# Designing a minibinder for a UPF0149 family protein

The target is a UPF0149 family protein from Pasteurellaceae, possibly a single domain of it. Its site combines glycine-rich helical surface, several phenylalanines and a hydrophobic loop near the C-terminus.

Target sequence: MSDILSYDELEQKLRHATIPVTAAELHGFLTGLICGGASEQKWPIFMNEFTNNGEAYPTALLKEVSALYHDIQHSLEDIDSFNFQLFLPE

Starting binder, 90 residues: MIRFVFEVRDRETDRFAELYEDDDFLYIVLETPDGEIRVRRLPIKKENVLRDPEGYRVLKFVLMAILITGKLRPNPDVLDFDLSEFLRRR

Computed backbone of the complex, before any changes:
């Protein structure tokens, strides 16, 4: 929780890094990668390719996005609790 | 009842990932590279995604990611689900 960005925080960081997807779109993409079973080694590569024209995310941002990815992963594995939610604009 | 919402297709292989809905939930259907059909229920209530028009755009990114991975991890609730209903629409 303390490591997880809010929608607004993530959106601002994506804009500062000139990454051409919204926070909601990135969250959805990460969710889909997890549902497809992307490996720990491959998900950042898929993310870079499909959300940032193949360019890596800045290192600090990548750490924060990785925390988000793993939080989504835990939420989806716990289907009985229904804790998962997509990031959507308010 | 289960209704088709939209799909994403890989232009090179014509493989698809599709979104279906019932009253409460959303379901993803994937054609794997081997030509098999996989179905997974998203562990989120449909209304939490679709009350915002951007929800459909986010779900498009989910489908894109799943299509890229070429896999869809099942969950126990979906394994008992009869796929023939989805296939009749196609």
């Amino acid at each position: 929780m303390s490591d997880i960005l809010s929608y607004d925080e993530l959106e601002q960081k994506l804009r500062h890094a000139t990454i051409p997807v919204t926070a909601a779109e990135l969250h959805g993409f990460l969710t889909g990668l997890i549902c497809g079973g992307a490996s720990e080694q491959k998900w950042p590569i898929f993310m870079n390719e499909f959300t940032n024209n193949g360019e890596a995310y800045p290192t600090a941002l990548l750490k924060e996005v990785s925390a988000l990815y793993h939080d989504i992963q835990h939420s989806l594995e716990d289907i009985d609790s229904f804790n998962f939610q997509l990031f959507l604009p308010e | 009842m289960i209704r088709f919402v939209f799909e994403v297709r890989d232009r090179e292989t014509d493989r698809f990932a599709e979104l279906y809905e019932d009253d409460d939930f959303l379901y993803i259907v994937l054609e794997t590279p081997d030509g098999e059909i996989r179905v997974r229920r998203l562990p989120i209530k449909k209304e939490n995604v679709l009350r915002d028009p951007e929800g459909y755009r986010v779900l498009k990114f989910v489908l894109m990611a799943i299509l890229i991975t070429g896999k869809l991890r099942p969950n126990p609730d979906v394994l008992d689900f009869d796929l023939s209903e989805f296939l009749r629409r196609r």

All structures and outcomes here come from computation, not experiment. Each variant is compared with the template, the best design so far. Edited residues belong to the binder, and their contact partners to the target.

## The binder's second helix and its neighbours

Problem: Strand residue Arg40 grazes Cys35 and Leu76, and helical Val62 packs against Gly28. Which way does predicted binding move with Arg40Phe and Val62Gln?

Solution: Downward, with no reliable pose. A longer, polar glutamine may fit poorly against Gly28, though either edit could be responsible.

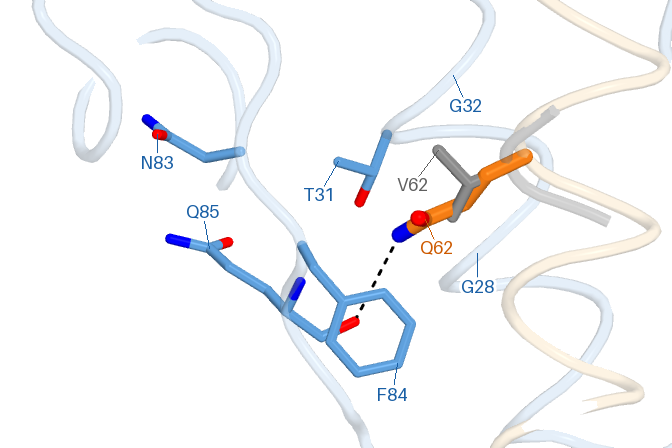
Val62Gln near target Gly28, Thr31 and Gly32, with the old side chain gray, the new one orange and target residues blue. Throughout, dashed lines are the polar contacts of just the one model drawn; some don't hold up in repeat predictions, and the text doesn't count them.

Problem: Helical Ala65 rests on Phe29, Gly32 and Leu33, while loop residue Pro74 has no lasting contact. Verdict on Ala65Gly with Pro74Met?

Solution: Predicted beneficial, and this becomes the template. Gly65 only brushes those residues, and Met74 makes no stable contact. The pose shifts, and binder Phe61 replaces Ile68 against target Phe50. Losing the methyl may let the helices settle together.

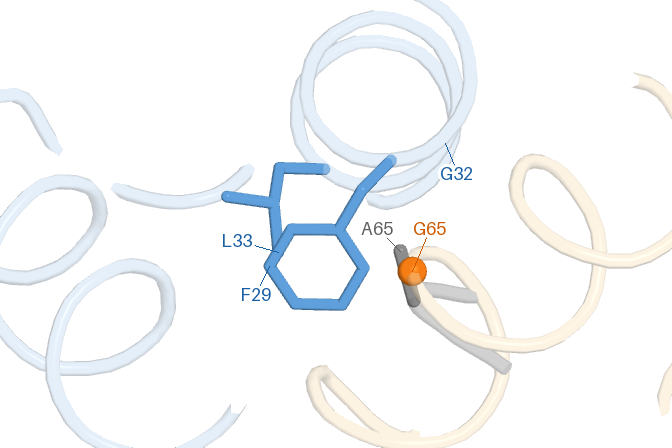
Ala65Gly beside target Phe29, Gly32 and Leu33.

Problem: Val62 now touches Gly28 and Thr31, while loop residues Leu42 and Asp77 lack steady partners. How do Leu42Ile, Val62Ile and Asp77Arg affect recognition?

Solution: Predicted recognition suffers. Ile42 reaches Phe84 and Arg77 stays unpaired, but Ile62 loses Thr31. The pose shifts, trading binder Arg73's backbone hydrogen bond to Cys35 for one from Thr69 to Gly36. Position 62 may have little spare room.

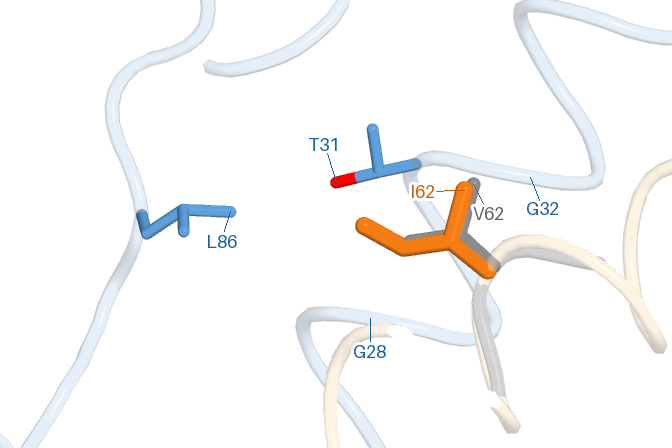
Val62Ile near target Gly28, Thr31, Gly32 and Leu86.

Problem: In the helix, Ile66 contacts Gly32 and Cys35, and Thr69 contacts Leu33 and Gly36. Which way does binding move with Ile66Thr and Thr69Ala?

Solution: Upward in the prediction, making this the template. Thr66 hydrogen-bonds to Gly32's backbone, and Ala69 adds Ala38. As the pose shifts, binder Ile28 meets Cys35 and Ile68 regains Phe50. Smaller side chains probably suit the exposed backbone here.

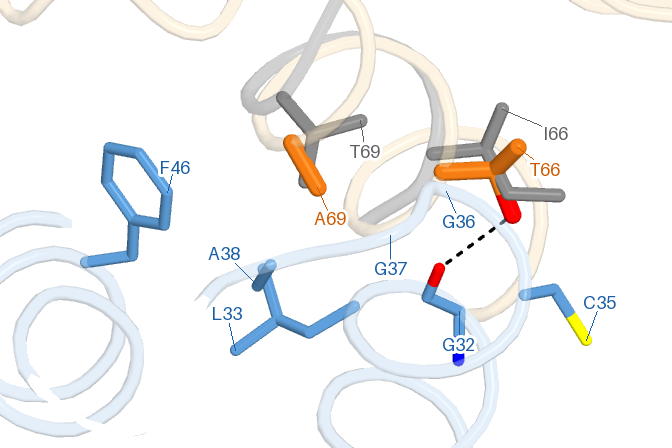
Ile66Thr and Thr69Ala near target Gly32, Leu33, Cys35, Gly36 and Ala38.

## The loops and the helix's flanks

Problem: Loop residues Asn75 and Val78 have no persistent partners. Verdict on Asn75Glu with Val78Ile?

Solution: Predicted neutral, so the template stays. Neither replacement engages the target, which probably explains the result, although binder Leu72 gains Phe46.

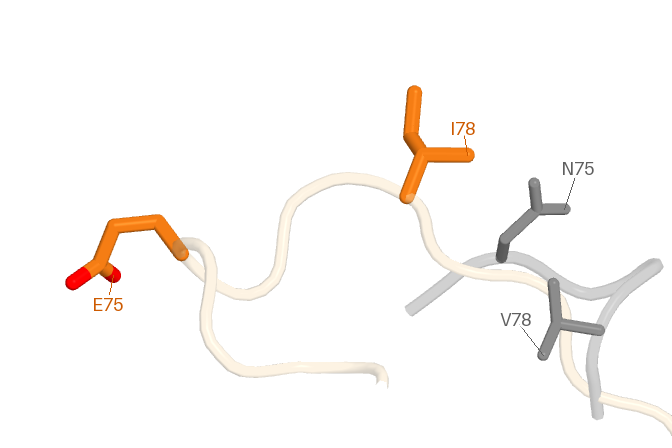
Asn75Glu and Val78Ile, with the old binder laid onto the new pose and no target residue near enough to draw.

Problem: Helical Val58 lies against Ala24, Leu86 and Leu88, while loop residue Leu87 has no stable contact. How does recognition respond to Val58Ala and Leu87Ile?

Solution: It looks essentially the same in the model, and neither edit is kept. Ala58 retains only Ala24, and Ile87 stays unengaged. Binder Phe61 and Met64 lose Phe50, but Phe61 and Val62 gain contacts with Gly28, perhaps compensating.

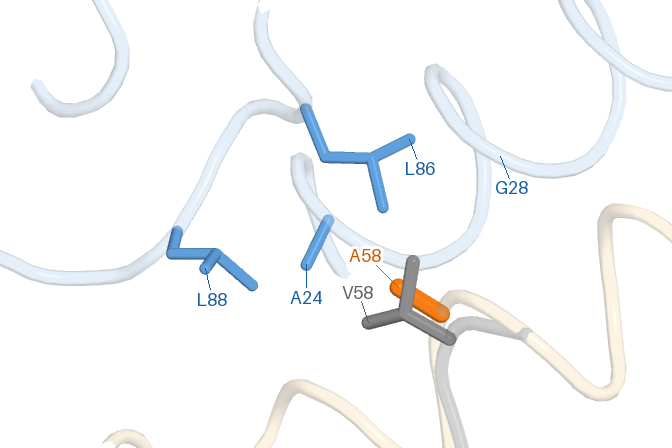
Val58Ala among target Ala24, Gly28, Leu86 and Leu88.

Problem: In the loops, Leu42 skims Cys35 and Asp52 touches Leu88. Which way does binding move with Leu42Lys and Asp52Val?

Solution: Sharply downward in the prediction, with no dependable pose. A charge beside Cys35 may be costly, or branched valine may distort its loop.

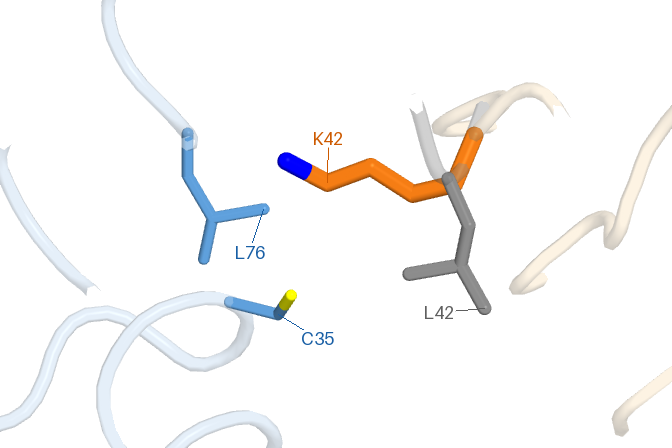
Leu42Lys near target Cys35 and Leu76, with the variant laid onto the earlier design's pose.

Problem: Helical Met64 contacts Phe50, and Gly65 lightly meets Phe29, Gly32 and Leu33. Verdict on Met64Val with Gly65Tyr?

Solution: Predicted strongly detrimental, and no convincing pose emerges. Tyrosine probably cannot fit where the helices approach so closely, though valine may contribute.

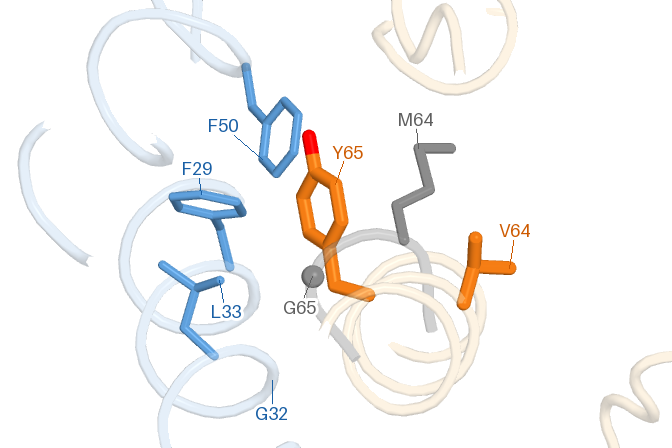
Met64Val and Gly65Tyr near target Phe29, Gly32, Leu33 and Phe50.

## The strands and the aromatic patch

Problem: On the strands, Ile28 packs against Cys35 and Arg41 grazes Phe82. What do Ile28Val and Arg41Lys do to recognition?

Solution: Predicted recognition suffers greatly. Neither replacement holds a contact. Both may be too short, although such small losses hardly explain so large a drop.

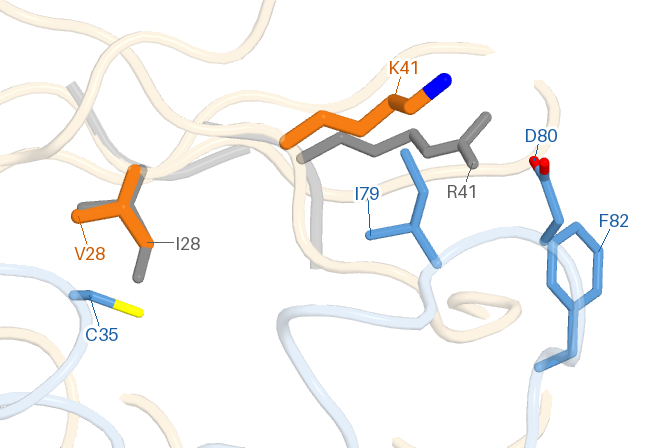
Ile28Val and Arg41Lys near target Cys35, Ile79, Asp80 and Phe82.

Problem: Helical Ile68 sits among Phe29, Phe46 and Phe50, while terminal Arg90 has no steady partner. Which way does binding move with Ile68Tyr and Arg90Leu?

Solution: Downward, as modelled. Tyr68 keeps all three partners and Leu90 finds none, so the contacts leave the decline unexplained.

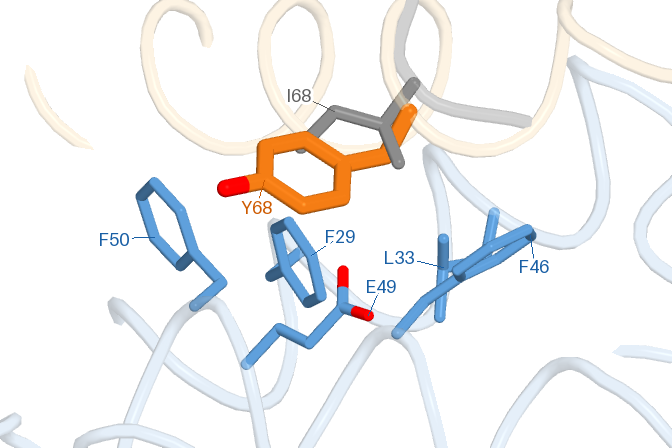
Ile68Tyr near target Phe29, Phe46 and Phe50.

## Along the second helix

Problem: Val58 touches Ala24, Leu86 and Leu88, and Arg90 is unengaged. Verdict on Val58Met with Arg90Glu?

Solution: Predicted strongly detrimental. Met58 keeps Leu86 but exchanges Ala24 and Leu88 for Gly28, suggesting that it is too long for the niche. Glu90 has no stable contact, but could matter because the target is acidic.

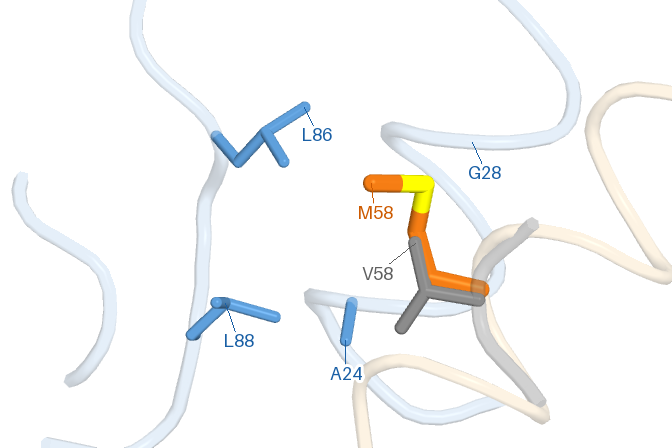
Val58Met among target Ala24, Gly28, Leu86 and Leu88.

Problem: Phe61 contacts Glu25, Phe29 and Phe50, and Met64 also meets Phe50. How does recognition fare with Phe61Lys and Met64Phe?

Solution: It is predicted to be essentially unchanged, so the template stays. Lys61 touches Glu25 and Gly28, while Phe64 covers Phe29 and Phe50, perhaps replacing the lost ring. Binder Ile68 loses Phe29, and Lys45 gains Phe82.

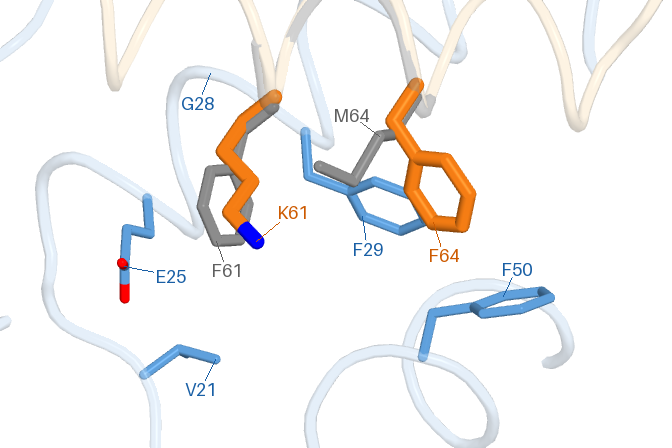
Phe61Lys and Met64Phe near target Glu25, Gly28, Phe29 and Phe50.

Problem: Helical Arg57 forms a salt bridge with Glu25, while Met74 has no lasting partner. Which way does binding move with Arg57Asp and Met74Glu?

Solution: Downward in the prediction. Neither acid holds a contact. Replacing the salt bridge with like charges is the probable cause.

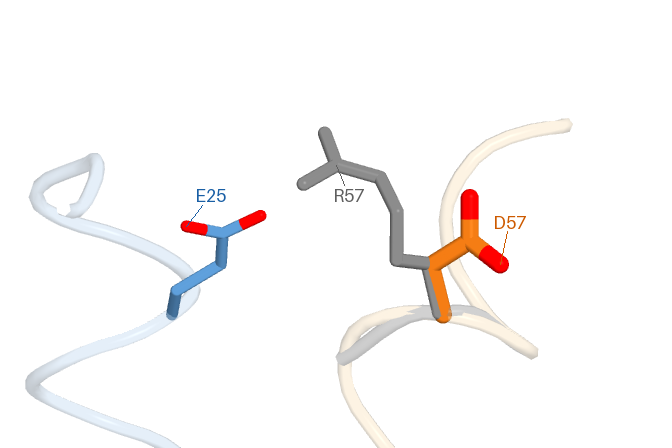
Arg57Asp beside target Glu25.

Problem: Arg40 now rests on Cys35, and Phe61 on Glu25, Phe29 and Phe50. Verdict on Arg40Met with Phe61Arg?

Solution: Predicted detrimental. Met40 retains Cys35, and Arg61 keeps Phe29 and forms a salt bridge with Glu25. However, positions 61 and 64 both lose Phe50, and the charge pair may not repay that hydrophobic packing.

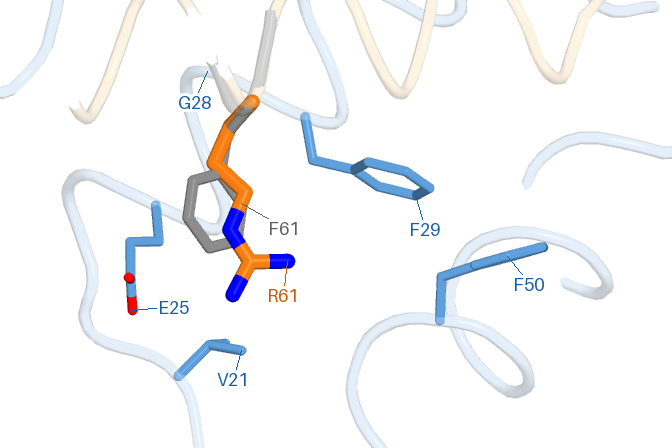
Phe61Arg near target Glu25, Phe29 and Phe50.

Problem: Phe61 meets Glu25, Phe29 and Phe50, Gly65 brushes Phe29, Gly32 and Leu33, and Thr66 hydrogen-bonds to Gly32. How do Phe61Trp, Gly65Met and Thr66Ser affect recognition?

Solution: Predicted recognition suffers badly, with no trustworthy pose. As with Tyr65, added bulk may force the helices apart, but no edit is tested alone.

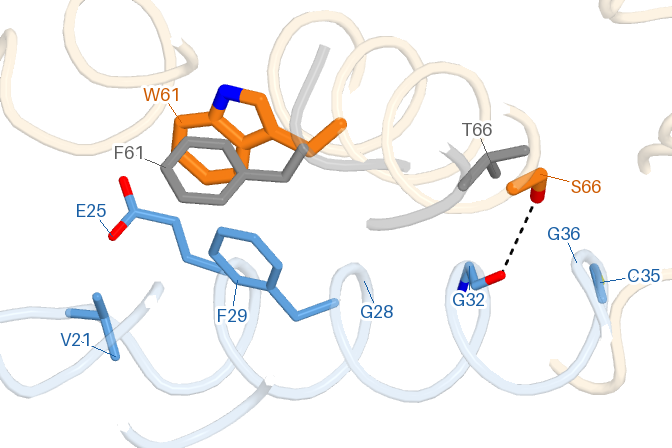
Phe61Trp and Thr66Ser near target Glu25, Gly28, Phe29 and Gly32.

Problem: Asp52 touches Leu88, Met64 touches Phe50, and binder Leu87 has no steady contact. Which way does binding move with Asp52Asn, Met64Lys and Leu87Glu?

Solution: Upward in the prediction, and all three edits are kept. Asn52 retains Leu88 and hydrogen-bonds to Pro89's backbone, Lys64 still lies against Phe50, and Glu87 stays unengaged. Asparagine's amide can donate a hydrogen bond where aspartate cannot, which may help.

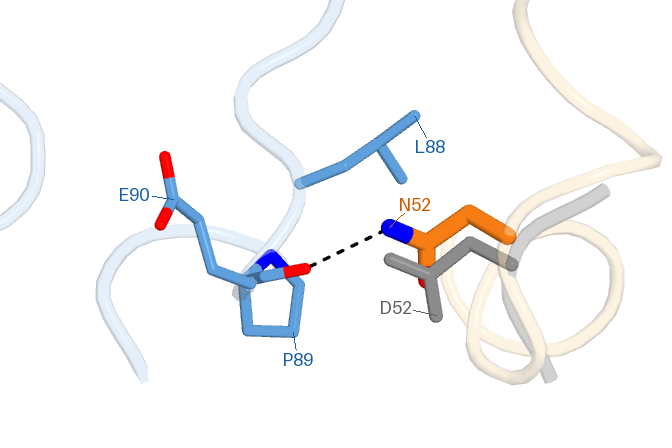
Asp52Asn near target Leu88, Pro89 and Glu90.

## The resulting interface

The best design carries Asp52Asn, Met64Lys, Ala65Gly, Ile66Thr, Thr69Ala, Pro74Met and Leu87Glu. It is predicted to bind far better than the start, with a confidently modelled interface.

Final binder: MIRFVFEVRDRETDRFAELYEDDDFLYIVLETPDGEIRVRRLPIKKENVLRNPEGYRVLKFVLKGTLIAGKLRMNPDVLDFDLSEFERRR

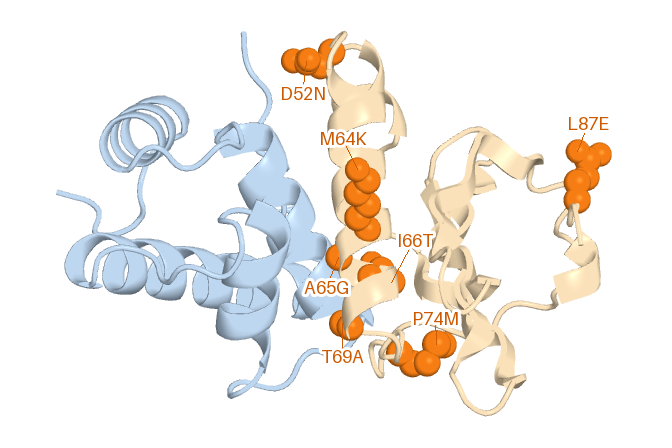
The final complex, with the target pale blue, the binder pale orange and side chains that differ from the start as orange spheres.

Because the edits come in groups, individual roles are inferred. The predictions favor a binder helix lying close along target Gly28, Gly32 and Gly36, with compact residues facing them: Val62, Gly65, hydrogen-bonding Thr66 and Ala69. Binder Phe61 and Ile68 cover the target's phenylalanines, although a ring at position 64 may substitute for Phe61.

Around this core, they favor binder Arg57 opposite Glu25, a small hydrophobic residue at 58, Ile28 against Cys35, and a hydrogen-bond donor at 52 for Pro89's backbone. They disfavor bulk at binder position 65, side chains longer than valine at 58 or 62, an acid at 57, and trading away the cover on the target's phenylalanines for a salt bridge.